# Antibody variants against a PqqD family protein

The target was a PqqD family protein from Halobacteria.

Target sequence: MMHPCRRKRMSAVDTTTTVTASDHPTTTTVDGELMLLNTDTGMYQGLTGVGPRVWELLQEPTTVQRIVETITEEYDVPAETCERDVLEFVRTMADEELVEIEP

Starting antibody Fv, with heavy and light chains each numbered sequentially: VH: QVQLVQSGAEVKKPGASVKVSCKASGYTFTDYFMNWVRQATGQGLEWMGWMQPKIDMTGYAQKFQGRVTMTRNTSISTAYMELSSLRSEDTAVYYCARSYGPIDSDDDDGLGVWGQGTTVTVSS VL: QSVLTQPPSVSAAPGQKVTISCSGSSSNIEDRDVYWYQQLPGTAPKLLIYSDNKRPSGIPDRFSGSKSGTSATLGITGLQTGDEADYYCGTDKGPKGTGDVFGGGTKLTVL

Predicted starting complex, target first:
Amino acid sequence: MMHPCRRKRMSAVDTTTTVTASDHPTTTTVDGELMLLNTDTGMYQGLTGVGPRVWELLQEPTTVQRIVETITEEYDVPAETCERDVLEFVRTMADEELVEIEP
Amino acid sequence: QVQLVQSGAEVKKPGASVKVSCKASGYTFTDYFMNWVRQATGQGLEWMGWMQPKIDMTGYAQKFQGRVTMTRNTSISTAYMELSSLRSEDTAVYYCARSYGPIDSDDDDGLGVWGQGTTVTVSS
Amino acid sequence: QSVLTQPPSVSAAPGQKVTISCSGSSSNIEDRDVYWYQQLPGTAPKLLIYSDNKRPSGIPDRFSGSKSGTSATLGITGLQTGDEADYYCGTDKGPKGTGDVFGGGTKLTVL
Repeated sequence: MMHPCRRKRMSAVDTTTTVTASDHPTTTTVDGELMLLNTDTGMYQGLTGVGPRVWELLQEPTTVQRIVETITEEYDVPAETCERDVLEFVRTMADEELVEIEP
Repeated sequence: QVQLVQSGAEVKKPGASVKVSCKASGYTFTDYFMNWVRQATGQGLEWMGWMQPKIDMTGYAQKFQGRVTMTRNTSISTAYMELSSLRSEDTAVYYCARSYGPIDSDDDDGLGVWGQGTTVTVSS
Repeated sequence: QSVLTQPPSVSAAPGQKVTISCSGSSSNIEDRDVYWYQQLPGTAPKLLIYSDNKRPSGIPDRFSGSKSGTSATLGITGLQTGDEADYYCGTDKGPKGTGDVFGGGTKLTVL
């Protein structure tokens, strides 16, 4: 029987999907880079640019749509580009077990 | 033609840092993960981490935690790996390697395109 | 100290067949895609096999991959002296952040 749940899932997240940061990562800031230790995987992730702000917004359950609205208000980026980039960010974080996807 | 061209060989003393560059051409730089892999003389391949160029997110293998930083400049399609607090054990050839498939594809974790390698020698 | 175990060396004569094994676990082979890389002497590695058994464009069909349970196998038929190289299996970035995404490598000697 083929396993339907692989670590990489195609497009499980869309703009209306509710997501929230996992509560296990520990964080520190070094020279403006947000560093996360994922205690479940043991991986160490670094975020710069808008990434730290997106991570901050994920501390409460939210949607990609709401993140995009906030980022486009705070940063001079086209909305279509921002939406695509935030979707990719959240999907990558879900693959790394840093965020949880809520049905 | 997809190509990764790395910076030239480096000789460093223990305690120094090295920064290796990897210039990409022939594809959309921000659509693929960039990985770094090293290989000491006569040894196997050792994965160091990945970097997602569009959003500047990285993942580092636990062994290199605190010593490695992977960055990029998207305007010139160039990835960088910096390793600090060098020791003699860090003497190796360092490779950049692009994922086989694009980010979020089924095959974005294989290493499909490799740079030529950059030799870093750490000696006292 | 790789969690993916390969024999350190194999050898065979030109024209013969050889297999190279890669042994692991359910979490790193059975449930994940397996990749194979060829490293010719003095060169960068090259992707030979992806997704367990698929060949990138330009890789001849005498190279094959298979997977059964917690073991993967690279097969090479019609051996040529130019196949003399190191061969590595690999998976994704390794569970639990260990960085053990590659096997230890197998040196193929063509005699």

All the structures and binding effects that follow came from computation, not from measurement.

## The light-chain edge and the heavy CDR-H2 loop

We begin with light R32W, in CDR-L1, where the arginine sat close to another positive charge, target Arg7. Predicted binding stayed about the same, so the starting design remained the parent sequence. The tryptophan lay against target Arg6 and Arg7, and heavy Trp50 picked up target Gln45. Apparently, trading that repulsion for packing was worth little.

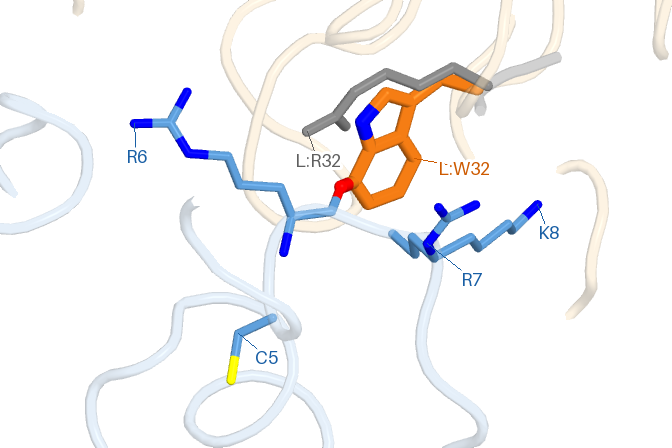
Light R32W, with the old side chain in gray, the new one in orange, and target Cys5, Arg6, Arg7 and Lys8 in blue. Dashes in these pictures mark polar contacts in a single prediction; a bond that most other predictions lack is treated as absent in the text.

Heavy G59W replaced a CDR-H2 glycine that only grazed target Met43, Tyr44 and Gln45. This was predicted to weaken binding. The variant could not be placed reliably on the target, perhaps because an indole ring had no room so close to that strand.

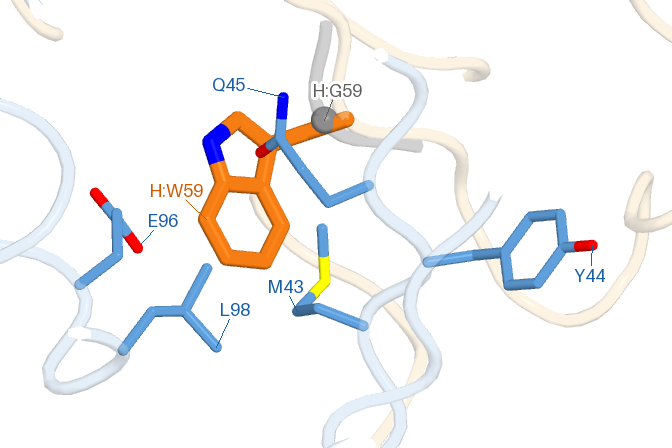
Heavy G59W, with target Met43, Tyr44, Gln45, Glu96 and Leu98.

In the same loop, heavy M57D changed a methionine nestled against target Leu47, Phe89, Thr92 and Met93. The prediction was for weaker binding, and no dependable bound structure emerged. A carboxylate would probably pay heavily for leaving water to enter such a nonpolar patch.

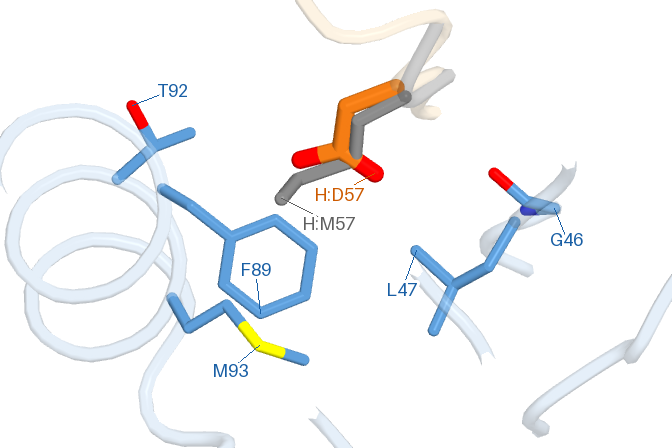
Heavy M57D laid onto the earlier design's pose, with target Leu47, Phe89, Thr92 and Met93.

Next door, heavy D56G removed an aspartate that hydrogen-bonded to target Thr48. The substitution was predicted to strengthen binding, and it entered the parent sequence. Glycine merely brushed target Gly46 and Thr48, while heavy Met57 gained target Gln45. Heavy Gln52 let go of target Thr92, and heavy Ile103 of target Glu88. These contacts hardly explain a gain, but holding a charge at this spot may have cost more than its hydrogen bond repaid.

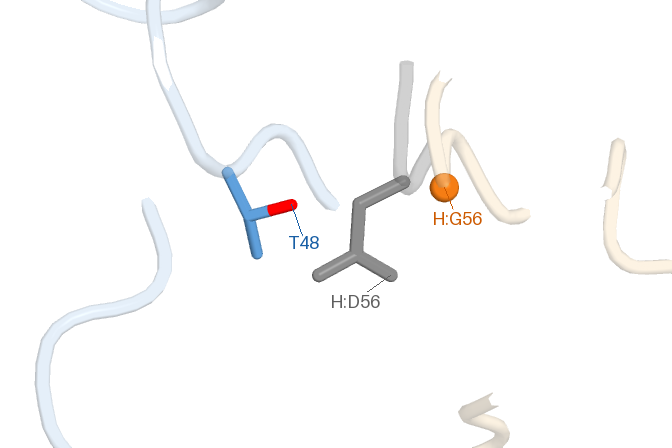
Heavy D56G beside target Thr48.

## CDR-L3, CDR-H2 and CDR-H3

Over in CDR-L3, light G94P altered a glycine with no lasting contact on the target. Binding was predicted to weaken. Yet the proline met target Met43, light Asp33 formed a salt bridge with target Arg7, and light Lys96 reached target Asp40. The added contacts do not account for the loss; possibly the rigid ring strained the loop.

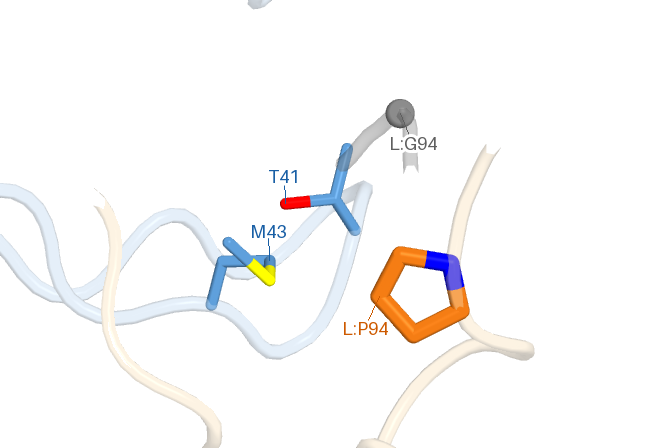
Light G94P with target Thr41 and Met43, the old binder laid onto the new pose.

Heavy I55R took us back to CDR-H2, where the isoleucine rested on Asp85, Glu88 and Phe89 of a target helix. Arginine was predicted to weaken binding greatly, leaving no trustworthy pose. Despite the acidic neighbors, the site seemed to need a compact nonpolar shape more than an opposite charge.

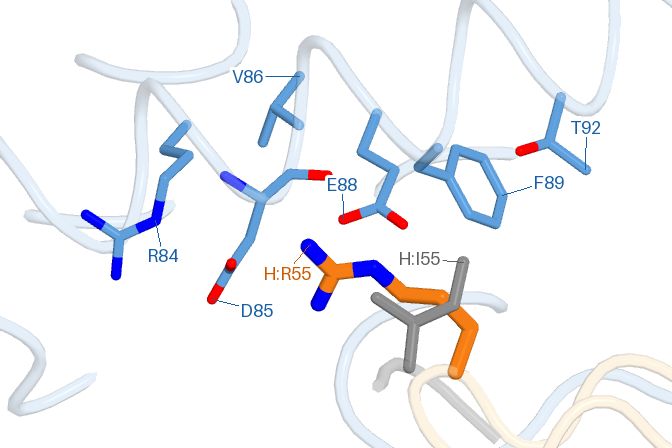
Heavy I55R, with target Arg84, Asp85, Glu88, Phe89 and Thr92.

Now consider heavy T58Q. The threonine paired backbone to backbone with target Gly46, and its side chain hydrogen-bonded to both that backbone and target Glu33. Glutamine weakened predicted binding. It kept only the backbone pairing, although new hydrogen bonds linked heavy Gly56 to target Thr48 and heavy Tyr60 to target Glu33. The longer side chain probably could not stand in for a hydroxyl held close to the strand.

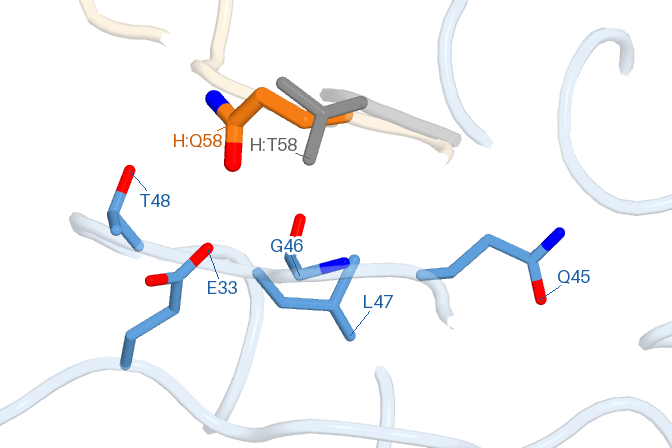
Heavy T58Q, with target Glu33, Gln45, Gly46, Leu47 and Thr48.

In CDR-H3, heavy D109T replaced an aspartate that formed a salt bridge with target Arg7. Computed binding was essentially unchanged, and the substitution was not kept. Threonine made only glancing contact with target Arg9, which suggests that the bridge contributed little, as is common for ion pairs exposed to water.

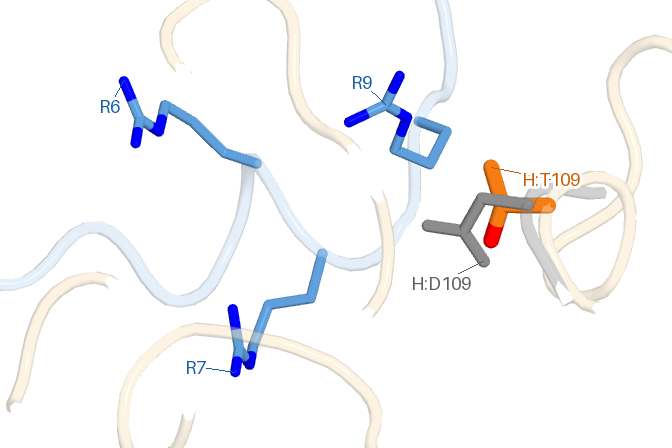
Heavy D109T near target Arg6, Arg7 and Arg9.

## Between the target's helix and strand

Heavy M57T revisited the methionine, which by then touched target Gln45 as well as Leu47, Phe89, Thr92 and Met93. A large weakening of binding was predicted, with no well-defined complex. Threonine carried no charge, but it was presumably too short and polar to span this patch.

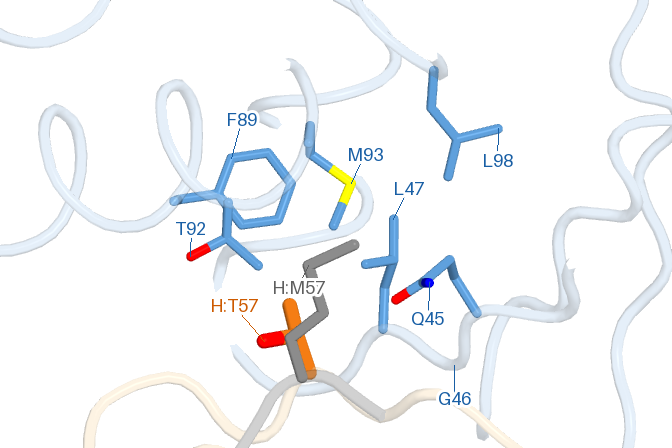
Heavy M57T, with target Gln45, Leu47, Phe89, Thr92 and Met93.

What about a larger residue against those same neighbors, as in heavy M57W? This too was predicted to weaken binding sharply, and the antibody's placement was uncertain. Taken with aspartate and threonine, the result suggested that the site needed methionine's slender, flexible shape along with its nonpolar character.

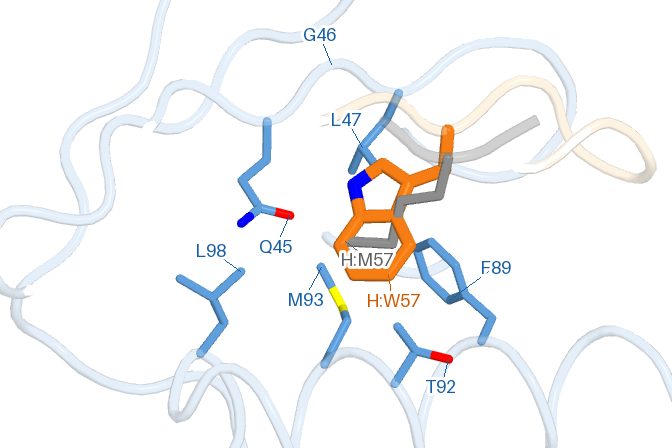
Heavy M57W, with target Gln45, Leu47, Phe89, Thr92 and Met93.

Heavy I55H put an imidazole where isoleucine leaned on target Asp85, Glu88 and Phe89. Modelled binding became far weaker. There was no reliable structure to inspect, but a flat, polar ring was plausibly a poor replacement for a branched hydrocarbon.

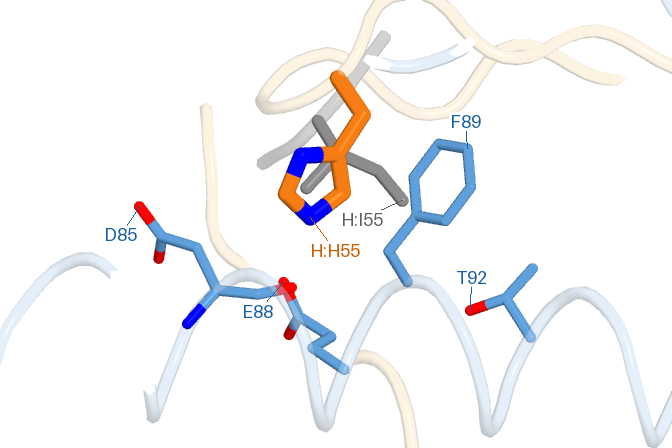
Heavy I55H, with target Asp85, Glu88, Phe89 and Thr92.

With heavy T58S, the threonine that hydrogen-bonded to target Glu33 and Gly46 kept its hydroxyl and shed its methyl group. This was predicted to weaken binding. As with glutamine, only the backbone pairing survived at this position, and heavy Gly56 and Tyr60 gained the same hydrogen bonds. Heavy Asp108 also lost its salt bridge to target Arg7. Threonine's branch likely helped aim the hydroxyl.

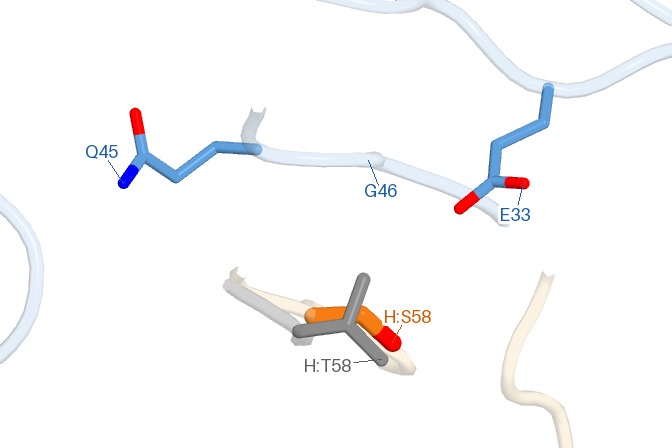
Heavy T58S, with target Glu33, Gln45 and Gly46.

## The CDR-L3 loop and the target helix

Light D92P changed a CDR-L3 aspartate that had no consistent target partner at that stage. The variant was predicted to bind much more weakly, and its pose was unresolved. Proline restricts the backbone and lacks an amide hydrogen, so it may have distorted the loop. Losing a negative charge near the target's arginines could also have mattered.

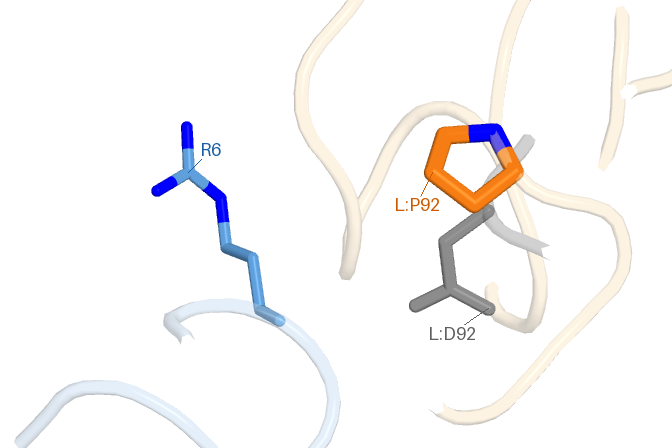
Light D92P, with target Arg6.

Heavy I55L swapped isoleucine for its isomer against target Asp85, Glu88 and Phe89. Leucine was predicted to weaken binding, though less than arginine or histidine. It kept target Phe89 and reached Val50, but left the acidic residues. Elsewhere, heavy Met57 lost target Gln45, and heavy Asp108 and Asp109 lost their bridges to target Arg7, while heavy Asp108 found target Lys8 and heavy Ile103 regained target Glu88. Moving the branch seemed enough to change how the antibody sat.

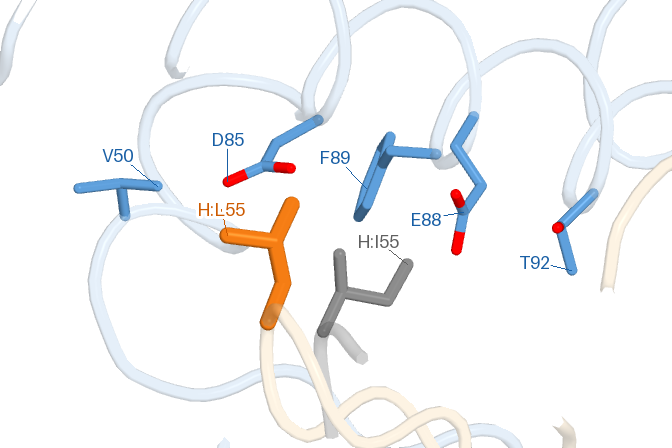
Heavy I55L, with target Val50, Asp85, Glu88 and Phe89.

Light P95K replaced a CDR-L3 proline that lay against target Glu96 and Glu97. Here binding was predicted to strengthen, and the substitution joined heavy D56G in the parent sequence. The lysine held no persistent target contact in this model, so the cause was unclear. Attraction toward the glutamates and a freer backbone were both possibilities.

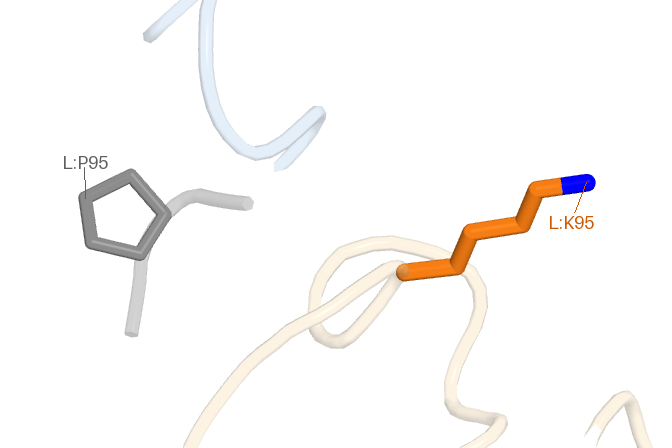
Light P95K, the old binder laid onto the new pose, with no target residue near enough to draw.

## Around the tip of CDR-H2

Heavy G56P stiffened the position where glycine lightly touched target Gly46 and Thr48. Predicted binding held about level, and glycine stayed. Proline skimmed those residues plus target Leu47 and Phe89. Heavy Phe33 and Gln52 engaged target Thr92, while heavy Ile55 lost target Glu88. Since glycine and proline fared alike, the earlier gain probably owed more to removing aspartate than to flexibility.

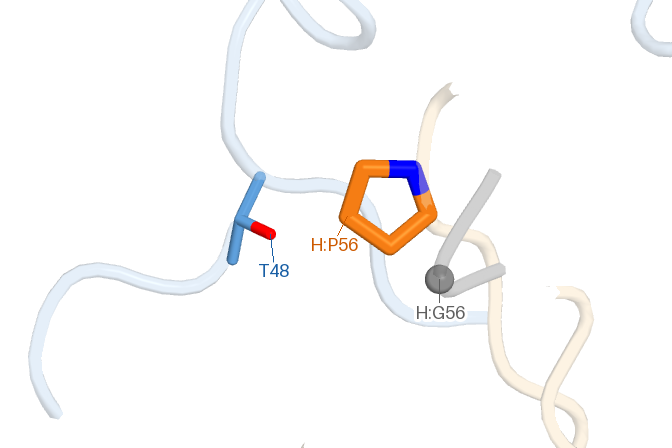
Heavy G56P beside target Thr48.

Heavy Q52H exchanged a glutamine that hydrogen-bonded to target Glu88. Histidine was predicted to strengthen binding and was carried into the parent sequence. It preserved that hydrogen bond and also pressed against target Thr92. The ring likely helped by offering a polar group and a packing surface together.

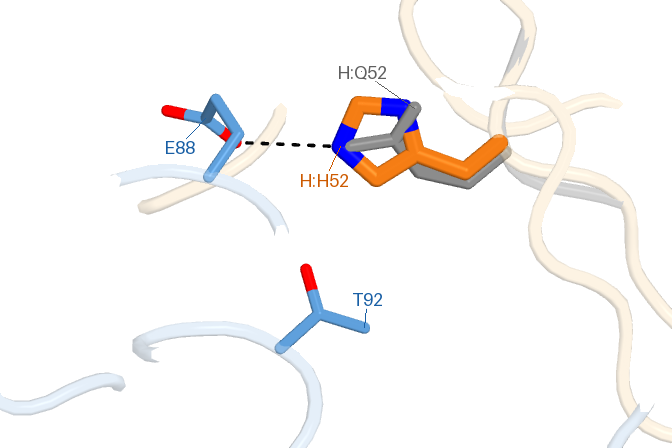
Heavy Q52H, with target Glu88 and Thr92.

Heavy I55M set an unbranched chain where isoleucine contacted target Asp85, Glu88 and Phe89. It was predicted to weaken binding severely. Like leucine, methionine touched target Val50 and Phe89 and gave up the acidic residues. Heavy Lys54 formed salt bridges with those acids, and heavy Phe33 met target Thr92, but these apparently could not replace isoleucine's fit on the helix.

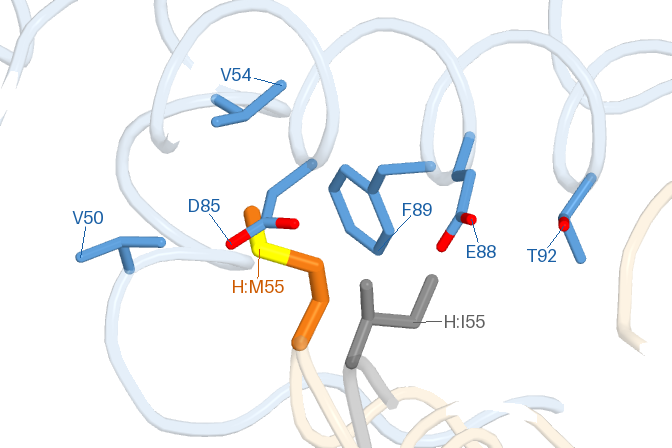
Heavy I55M, with target Val50, Asp85, Glu88 and Phe89.

## The whole interface

The best design combined heavy D56G, light P95K and heavy Q52H. It was predicted to bind far more strongly than the start, with a confidently modelled interface.

Its sequence: VH: QVQLVQSGAEVKKPGASVKVSCKASGYTFTDYFMNWVRQATGQGLEWMGWMHPKIGMTGYAQKFQGRVTMTRNTSISTAYMELSSLRSEDTAVYYCARSYGPIDSDDDDGLGVWGQGTTVTVSS VL: QSVLTQPPSVSAAPGQKVTISCSGSSSNIEDRDVYWYQQLPGTAPKLLIYSDNKRPSGIPDRFSGSKSGTSATLGITGLQTGDEADYYCGTDKGKKGTGDVFGGGTKLTVL

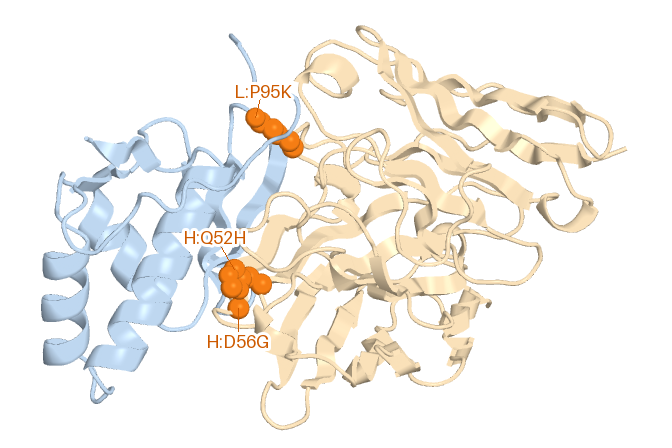
The final complex, with the target in pale blue, the binder in pale orange and the side chains that differ from the start as orange spheres.

So what did this target want? The predictions favored a closely fitted CDR-H2: methionine at heavy 57 across target Leu47, Phe89 and Met93, isoleucine at heavy 55 on the helix, and threonine at heavy 58 bonded to target Gly46. They preferred histidine at heavy 52, against target Glu88 and Thr92, and a small, uncharged residue at heavy 56. Heavy Trp47, Trp50, Tyr60 and Gln65 extended the interface, though none was varied.

On the light chain, the predictions favored lysine at 95 and aspartate at 92, which in the final model formed salt bridges with target Glu97 and Arg7, respectively.

They argued against bulk at heavy 59, proline at light 92 or 94, and charged or differently shaped side chains at heavy 55 and 57. Even conservative substitutions at heavy 55 and 58 were predicted to weaken binding, despite the new contacts they brought elsewhere.